Designing a nanobody against a DUF4258 domain-containing protein

The target, a DUF4258 domain-containing protein from unclassified Elusimicrobiota: MVVTYTKHCEIRIKQRNLKKSYIEQTVLKPDKTIDSFGKRKLAQKKLFDKTLEVVFIQENNDFIIITAYWLTEVKE

The starting nanobody, numbered sequentially rather than by an antibody scheme: EVQLVESGGGLVQAGESLRLSCAASGSIDNVEHEGWYRQPPGKQREGVAAIYALGEQLYAESVKGRFAISKANAKNTVYLQMNSLRPEDTAVYYCKVLDDNKAYWGQGTQVTVSS

In silico complex, binder last:
Amino acid sequence: MVVTYTKHCEIRIKQRNLKKSYIEQTVLKPDKTIDSFGKRKLAQKKLFDKTLEVVFIQENNDFIIITAYWLTEVKE
Amino acid sequence: EVQLVESGGGLVQAGESLRLSCAASGSIDNVEHEGWYRQPPGKQREGVAAIYALGEQLYAESVKGRFAISKANAKNTVYLQMNSLRPEDTAVYYCKVLDDNKAYWGQGTQVTVSS
């Protein structure tokens, strides 16, 4: 298993102060997955009191991380 | 905090049209992209259409030529025009907005297409 980060993702991780360990937990053991455009998928995982969403491409056992960000909380 | 609200869903017959709207409760600065996803009954949510800040539009193959995404920046609103609807388009439709920091998901609007 190889996890690779695009240049865009590396910039966004730094800007958003995200840990790669959270991203990797999310793609390996997601709470939800969503099929996106092309070969992209979204993985969501609740971590602490927030949900992380990761945009990635999976080829066999390898993951290419495109971007990641926290979701806003939904008002009840 | 800004919230997204979808509207325009409903029950229609195959071949008819619907227009979905996604309104933000306030301004979202530095939007990277906006899009529509749908979750058919018993299936995972899937991408339908997206529009990026520079105007590029993407569509799922199953909806190309039938659906059109657009935005009215002055109204903080994103639209999905759905023409030639089919029963397989039945789903809860969600809008999503990604700014430079985080993503917002709407709560969804039901679209049901009967034959």

Every structure and every effect on binding described here is predicted by computation, not measured.

1. What does K102V/A103F, in the binder's CDR3, do to the starting design? It brings a large predicted loss, and the start remains the current lead. Binder K102 rests against target T72, while binder A103 touches target Y69 and forms backbone hydrogen bonds with target W70 and T72. The variant cannot be placed reliably. A phenyl ring may crowd that backbone pairing, though either swap could be responsible.

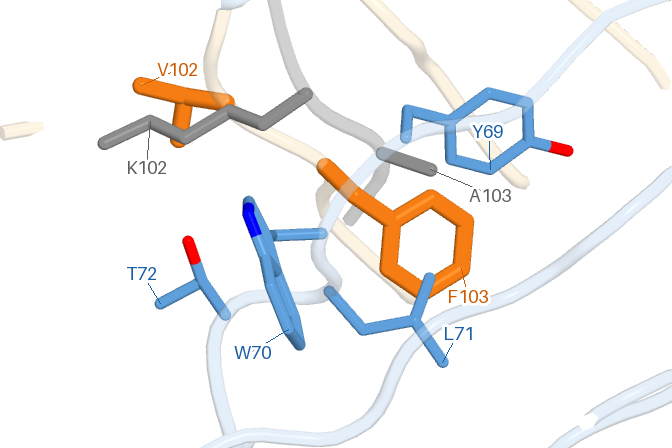
K102V/A103F beside target Y69, W70, L71 and T72, with old side chains gray, new ones orange and target residues blue. In every panel, a dashed line is a polar contact in that particular model; the text follows the consensus of the predictions, so the two can differ.

2. How does L58A/N101D compare with the start? The predicted effect is neutral, and neither swap is kept. At binder position 58 in CDR2, alanine still meets target F37, as leucine does. At position 101 in CDR3, aspartate only grazes target R16 and Y69, like asparagine, so the added charge finds no firm partner.

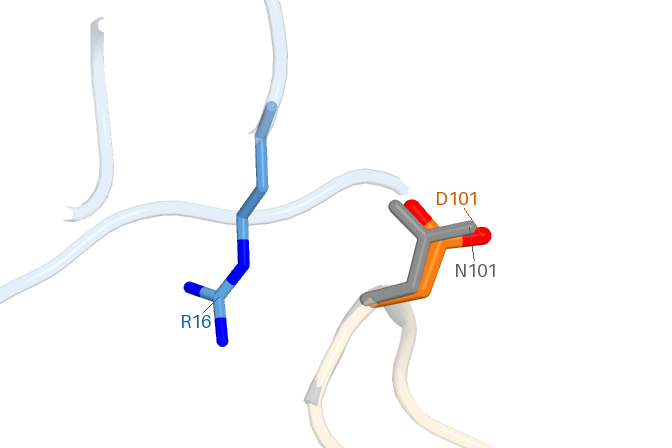
N101D beside target R16.

3. What comes of L58V/A103M? The pair is expected to hurt badly and is dropped. In the current lead, binder L58 lies against target F37 and binder A103 against target Y69; the variant has no dependable placement. A larger side chain at 103 is common to this variant and the first, which suggests limited room where the backbones pair.

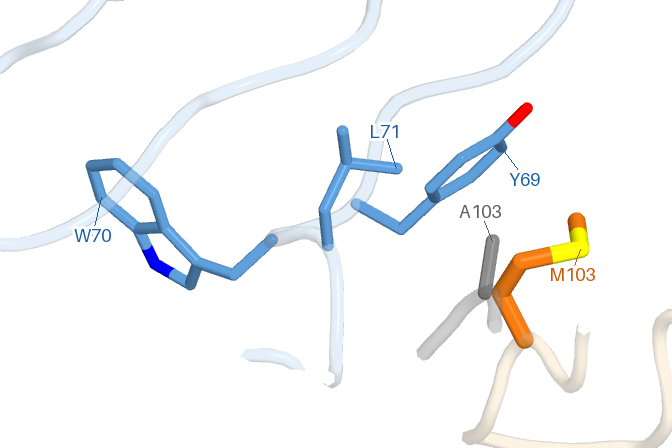
A103M with target Y69, W70 and L71.

4. How does Y52F/D99E fare? It underperforms in silico, so the start stays in place. Binder Y52 in CDR2 only brushes target R40, and binder D99 in CDR3 only brushes target R16. Removing a hydroxyl and lengthening an acid are modest changes, yet the modelled complex becomes uncertain. Such faint contacts do not explain the loss.

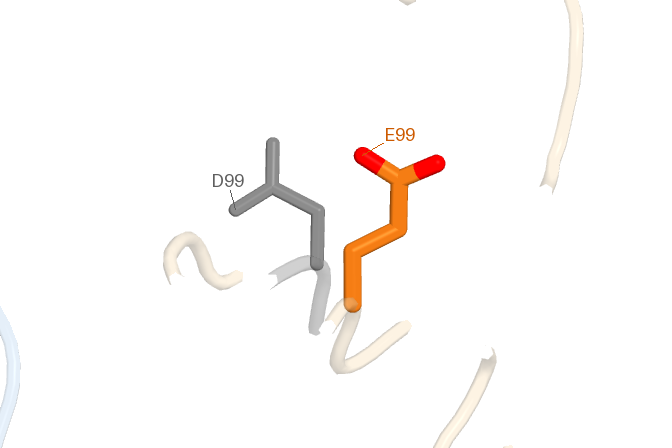
D99E, with no target residue near enough to be drawn.

5. What is the effect of L58E/N101Y? It gives a large predicted gain and becomes the current lead. Binder E58 keeps leucine's contact with target F37 and adds a salt bridge to target R40. Binder Y101 settles against target Q15, where asparagine only skims target R16 and Y69. Binder Q44 also picks up contact with target I34. Glutamate plausibly suits a site offering both a ring and a positive charge, but the credit belongs to the pair.

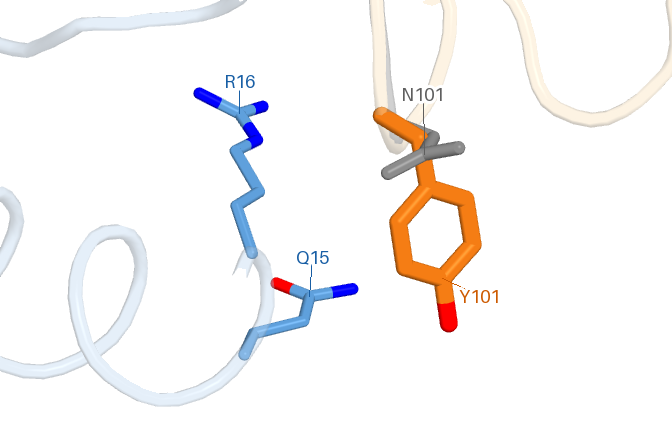
N101Y next to target Q15 and R16.

6. Where does Y59R/D100N stand against the current lead? It comes out about level in silico and is not kept. Binder position 59 in CDR2 makes only glancing contact with target F37, as either tyrosine or arginine. Binder position 100 in CDR3 keeps its hydrogen bond to target R16, probably because a backbone bond does not need the acidic side chain.

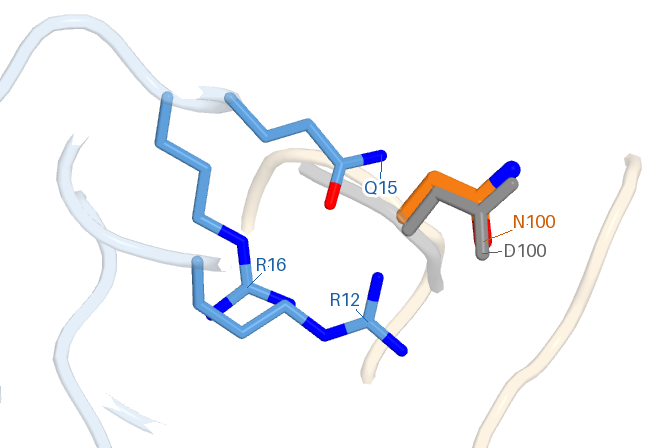
D100N among target R12, Q15 and R16.

7. What happens with E32D/E58V? The predicted effect is strongly negative, and the variant is discarded. In the current lead, binder E32 in CDR1 forms salt bridges with target R12 and R16, and binder E58 pairs with target R40. Aspartate has a shorter reach and valine has no charge, but without a trustworthy model of the new complex, the cause stays open.

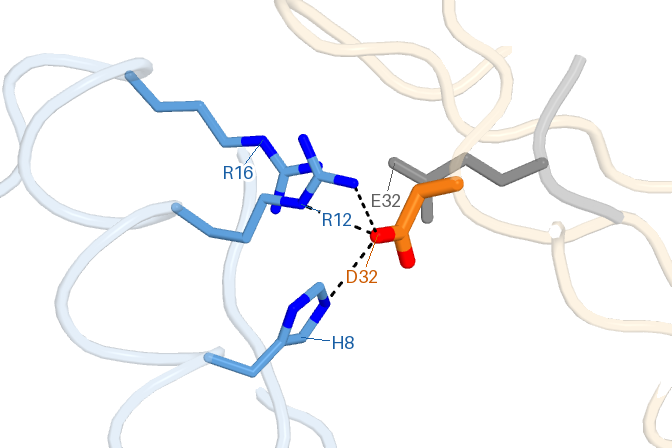
E32D with target H8, R12 and R16.

8. How does E58I/Y104T turn out? Predicted binding is essentially unchanged, and the current lead stays. Binder I58 holds on to target F37 but gives up the salt bridge to target R40. In CDR3, binder T104 keeps tyrosine's contact with target T72 and adds a hydrogen bond to it. The changes may offset each other, or the salt bridge may matter less than it appears to.

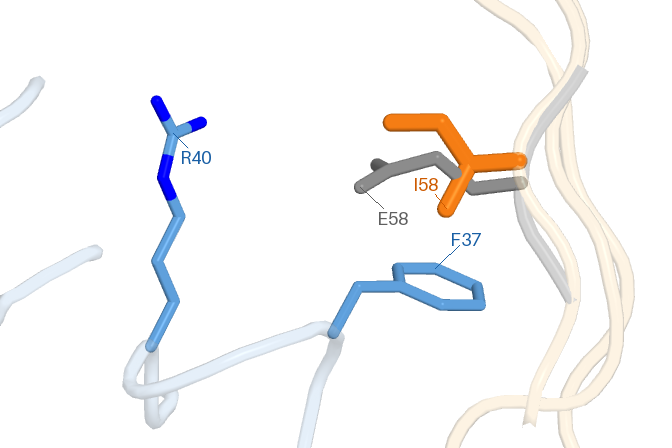
E58I beside target F37 and R40.

9. What follows from L98E/A103Q, both in CDR3? A large predicted loss follows, and neither swap survives. Binder L98 and A103 both lean on target Y69 in the current lead, whereas the variant finds no convincing placement. A charge may suit that aromatic surface poorly, and glutamine again adds bulk at 103, so either swap could account for the result.

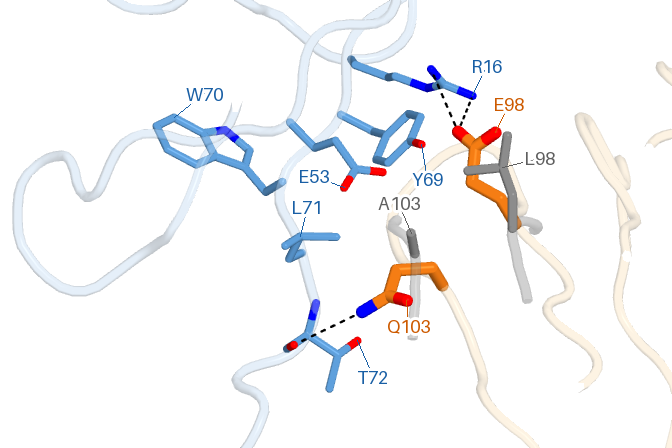
L98E/A103Q with target R16, E53, Y69, W70, L71 and T72.

10. What does E32L/E56G change? It outperforms the current lead in silico and replaces it. Binder L32 loses glutamate's salt bridges to target R12 and R16 and only brushes them, while binder D100 gains a salt bridge to target R12. Binder position 56 in CDR2 has no lasting target contact before or after. The new bridge may compensate for the old ones, but the contacts do not explain a net gain.

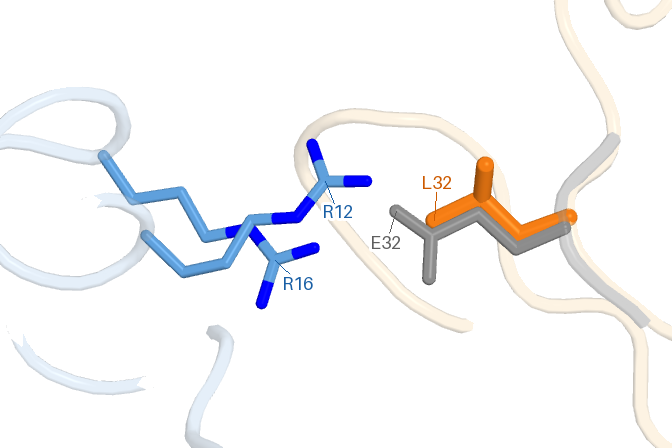
E32L beside target R12 and R16.

11. How does Y59F/Y101N measure up? It makes no clear predicted difference and is set aside. Binder F59, like tyrosine, hardly reaches target F37. Binder Y101 lies against target Q15 and R16 in the current lead, whereas asparagine only skims target R16, Y69 and W70. The bridge from binder D100 to target R12 also disappears, so neither it nor the ring at 101 seems essential here.

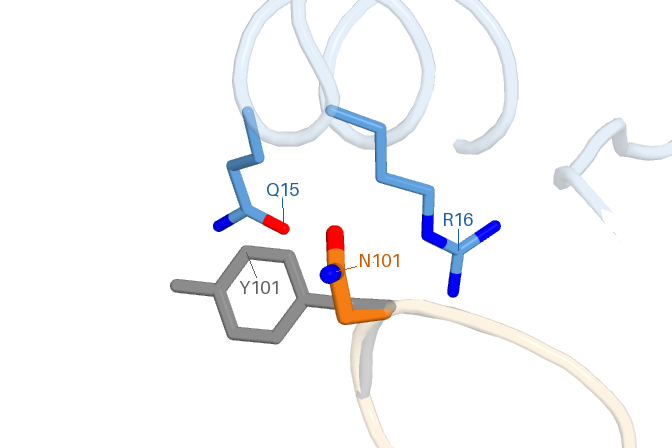
Y101N next to target Q15 and R16.

12. What results from L32D/E58D? The variant underperforms by a wide margin in silico and is dropped. Binder D58 keeps the contact with target F37 and the bridge to target R40. Binder D32 grazes target R12 but no longer R16, and binder Y37 loses its hydrogen bond to target S36. These changes seem small for such a loss. Aspartate at 32 also features in variant 7, which makes it a suspect, although position 58 changes both times.

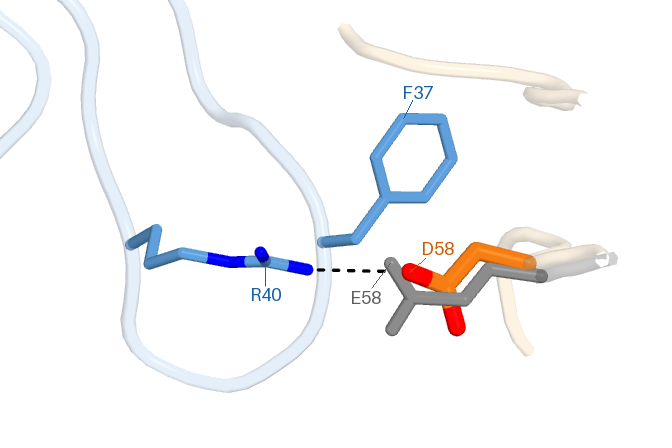
E58D with target F37 and R40.

13. How does the design respond to Y52D/D100L? The predicted effect is negligible, and the swaps are not kept. Binder D52 loses tyrosine's faint contact with target R40. Binder L100 retains the backbone hydrogen bond to target R16 but cannot form aspartate's salt bridge with target R12. Binder Y37 also loses its hydrogen bond to target S36, and binder Y101 its contact with target Q15. Losing that hydrogen bond is therefore unlikely to explain variant 12 alone.

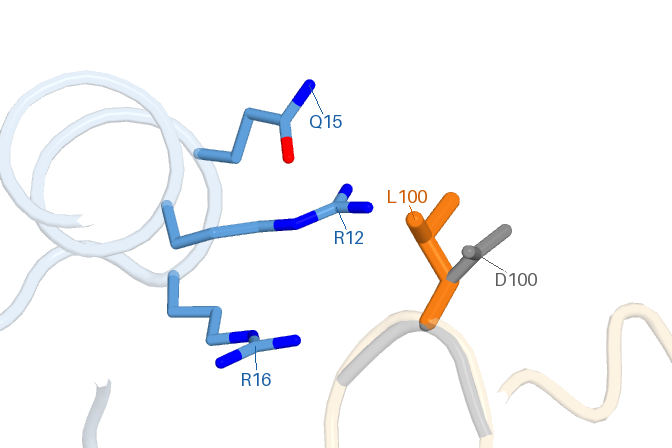
D100L among target R12, Q15 and R16.

14. What does D99I/A103L do? It is expected to hurt severely, and the current lead stands. Binder D99 has only a marginal contact with target R16, while binder A103 sits against target Y69 and pairs with the backbone of target W70 and T72. The variant's position on the target is uncertain. Crowding at 103 is the likelier cause, since phenylalanine, methionine and glutamine there accompany similar losses.

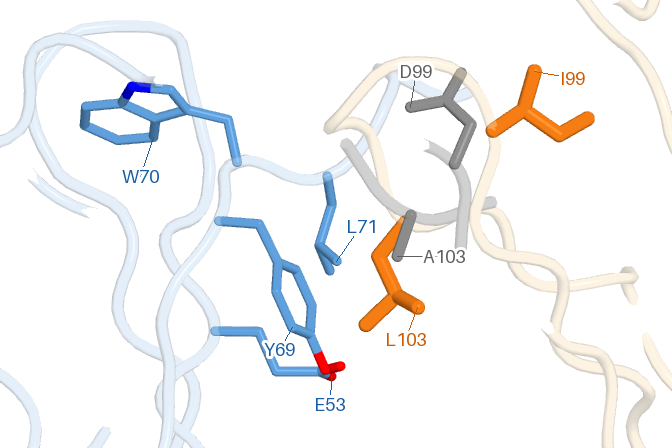
D99I/A103L laid onto the earlier design's pose, with target E53, Y69, W70 and L71.

15. What is the outcome of A50M/A103G? The predicted effect is positive, and this variant becomes the current lead. In CDR2, binder M50 meets target F37 as alanine does, with more nonpolar surface to offer. Binder G103 gives up contact with target Y69, keeps the backbone pairing with target W70 and T72, and gains a further hydrogen bond to T72. Glycine may let the backbones fit more closely, though neither swap is tested alone.

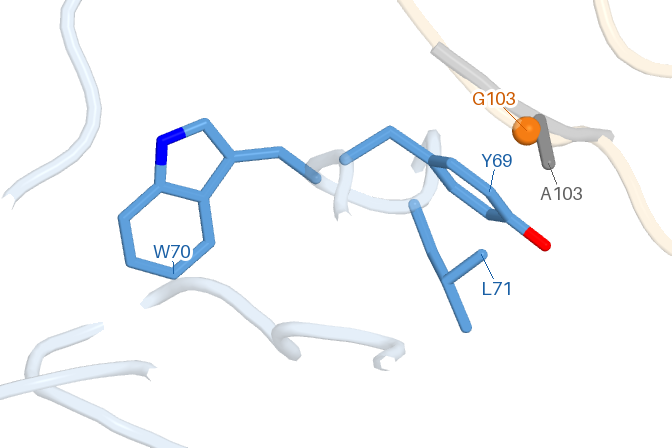
A103G beside target Y69, W70 and L71.

16. How does E58Y/Y104S perform? It shows a large predicted loss and is not kept. The nanobody sits differently on the target: binder Y58 lies against target L71, in place of glutamate's contacts with target F37 and R40. Binder S104 loses tyrosine's contact with target T72 and finds no steady replacement. Because the whole arrangement shifts, the loss cannot be assigned to either swap.

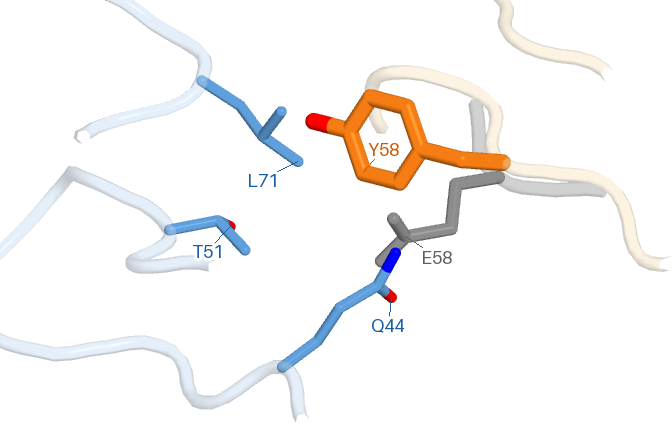
E58Y with the old binder laid onto the new pose, showing target Q44, T51 and L71.

The best design overall is variant 15, which carries E32L/A50M/E56G/L58E/N101Y/A103G. It far outperforms the start in silico, and its interface is modelled with confidence.

Its sequence: EVQLVESGGGLVQAGESLRLSCAASGSIDNVLHEGWYRQPPGKQREGVAMIYALGGQEYAESVKGRFAISKANAKNTVYLQMNSLRPEDTAVYYCKVLDDYKGYWGQGTQVTVSS

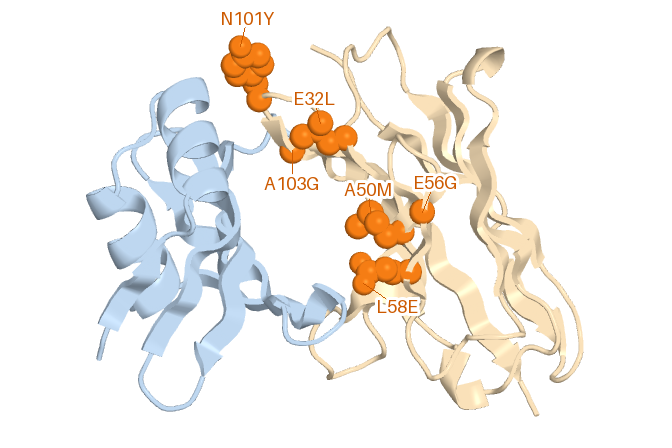
The whole final complex, with the target pale blue, the binder pale orange and the side chains that differ from the start as orange spheres.

The predictions favor a binder that engages this target through both framework and loops. In the framework, binder Y37 and W105 lay aromatic rings against target I34 and L42, and binder R45 and G47 pair with the backbone of target D35. Binder Q44 hydrogen bonds to target T33 and D35. In CDR3, binder K96 supplies a positive charge for target E53 and, with nonpolar binder L98, covers target Y69. Apart from L98, these positions are never varied, so their importance is inferred from contacts alone.

Among the varied binder positions, the predictions favor glycine or alanine at 103, where the backbone pairs with target W70 and T72, and a nonpolar residue such as methionine at 50, facing target F37. At binder position 58, glutamate reaches both target F37 and R40, although its charge appears dispensable. Leucine serves at 32 despite the nearby target arginines, while 59, 100 and 101 tolerate the alternatives tried.

The predictions argue most consistently against anything larger than alanine at binder position 103. They also cast doubt on aspartate at 32, a charge at 98, and the pairs Y52F/D99E and E58Y/Y104S. Every variant combines two swaps, so each preference at a single position remains an inference.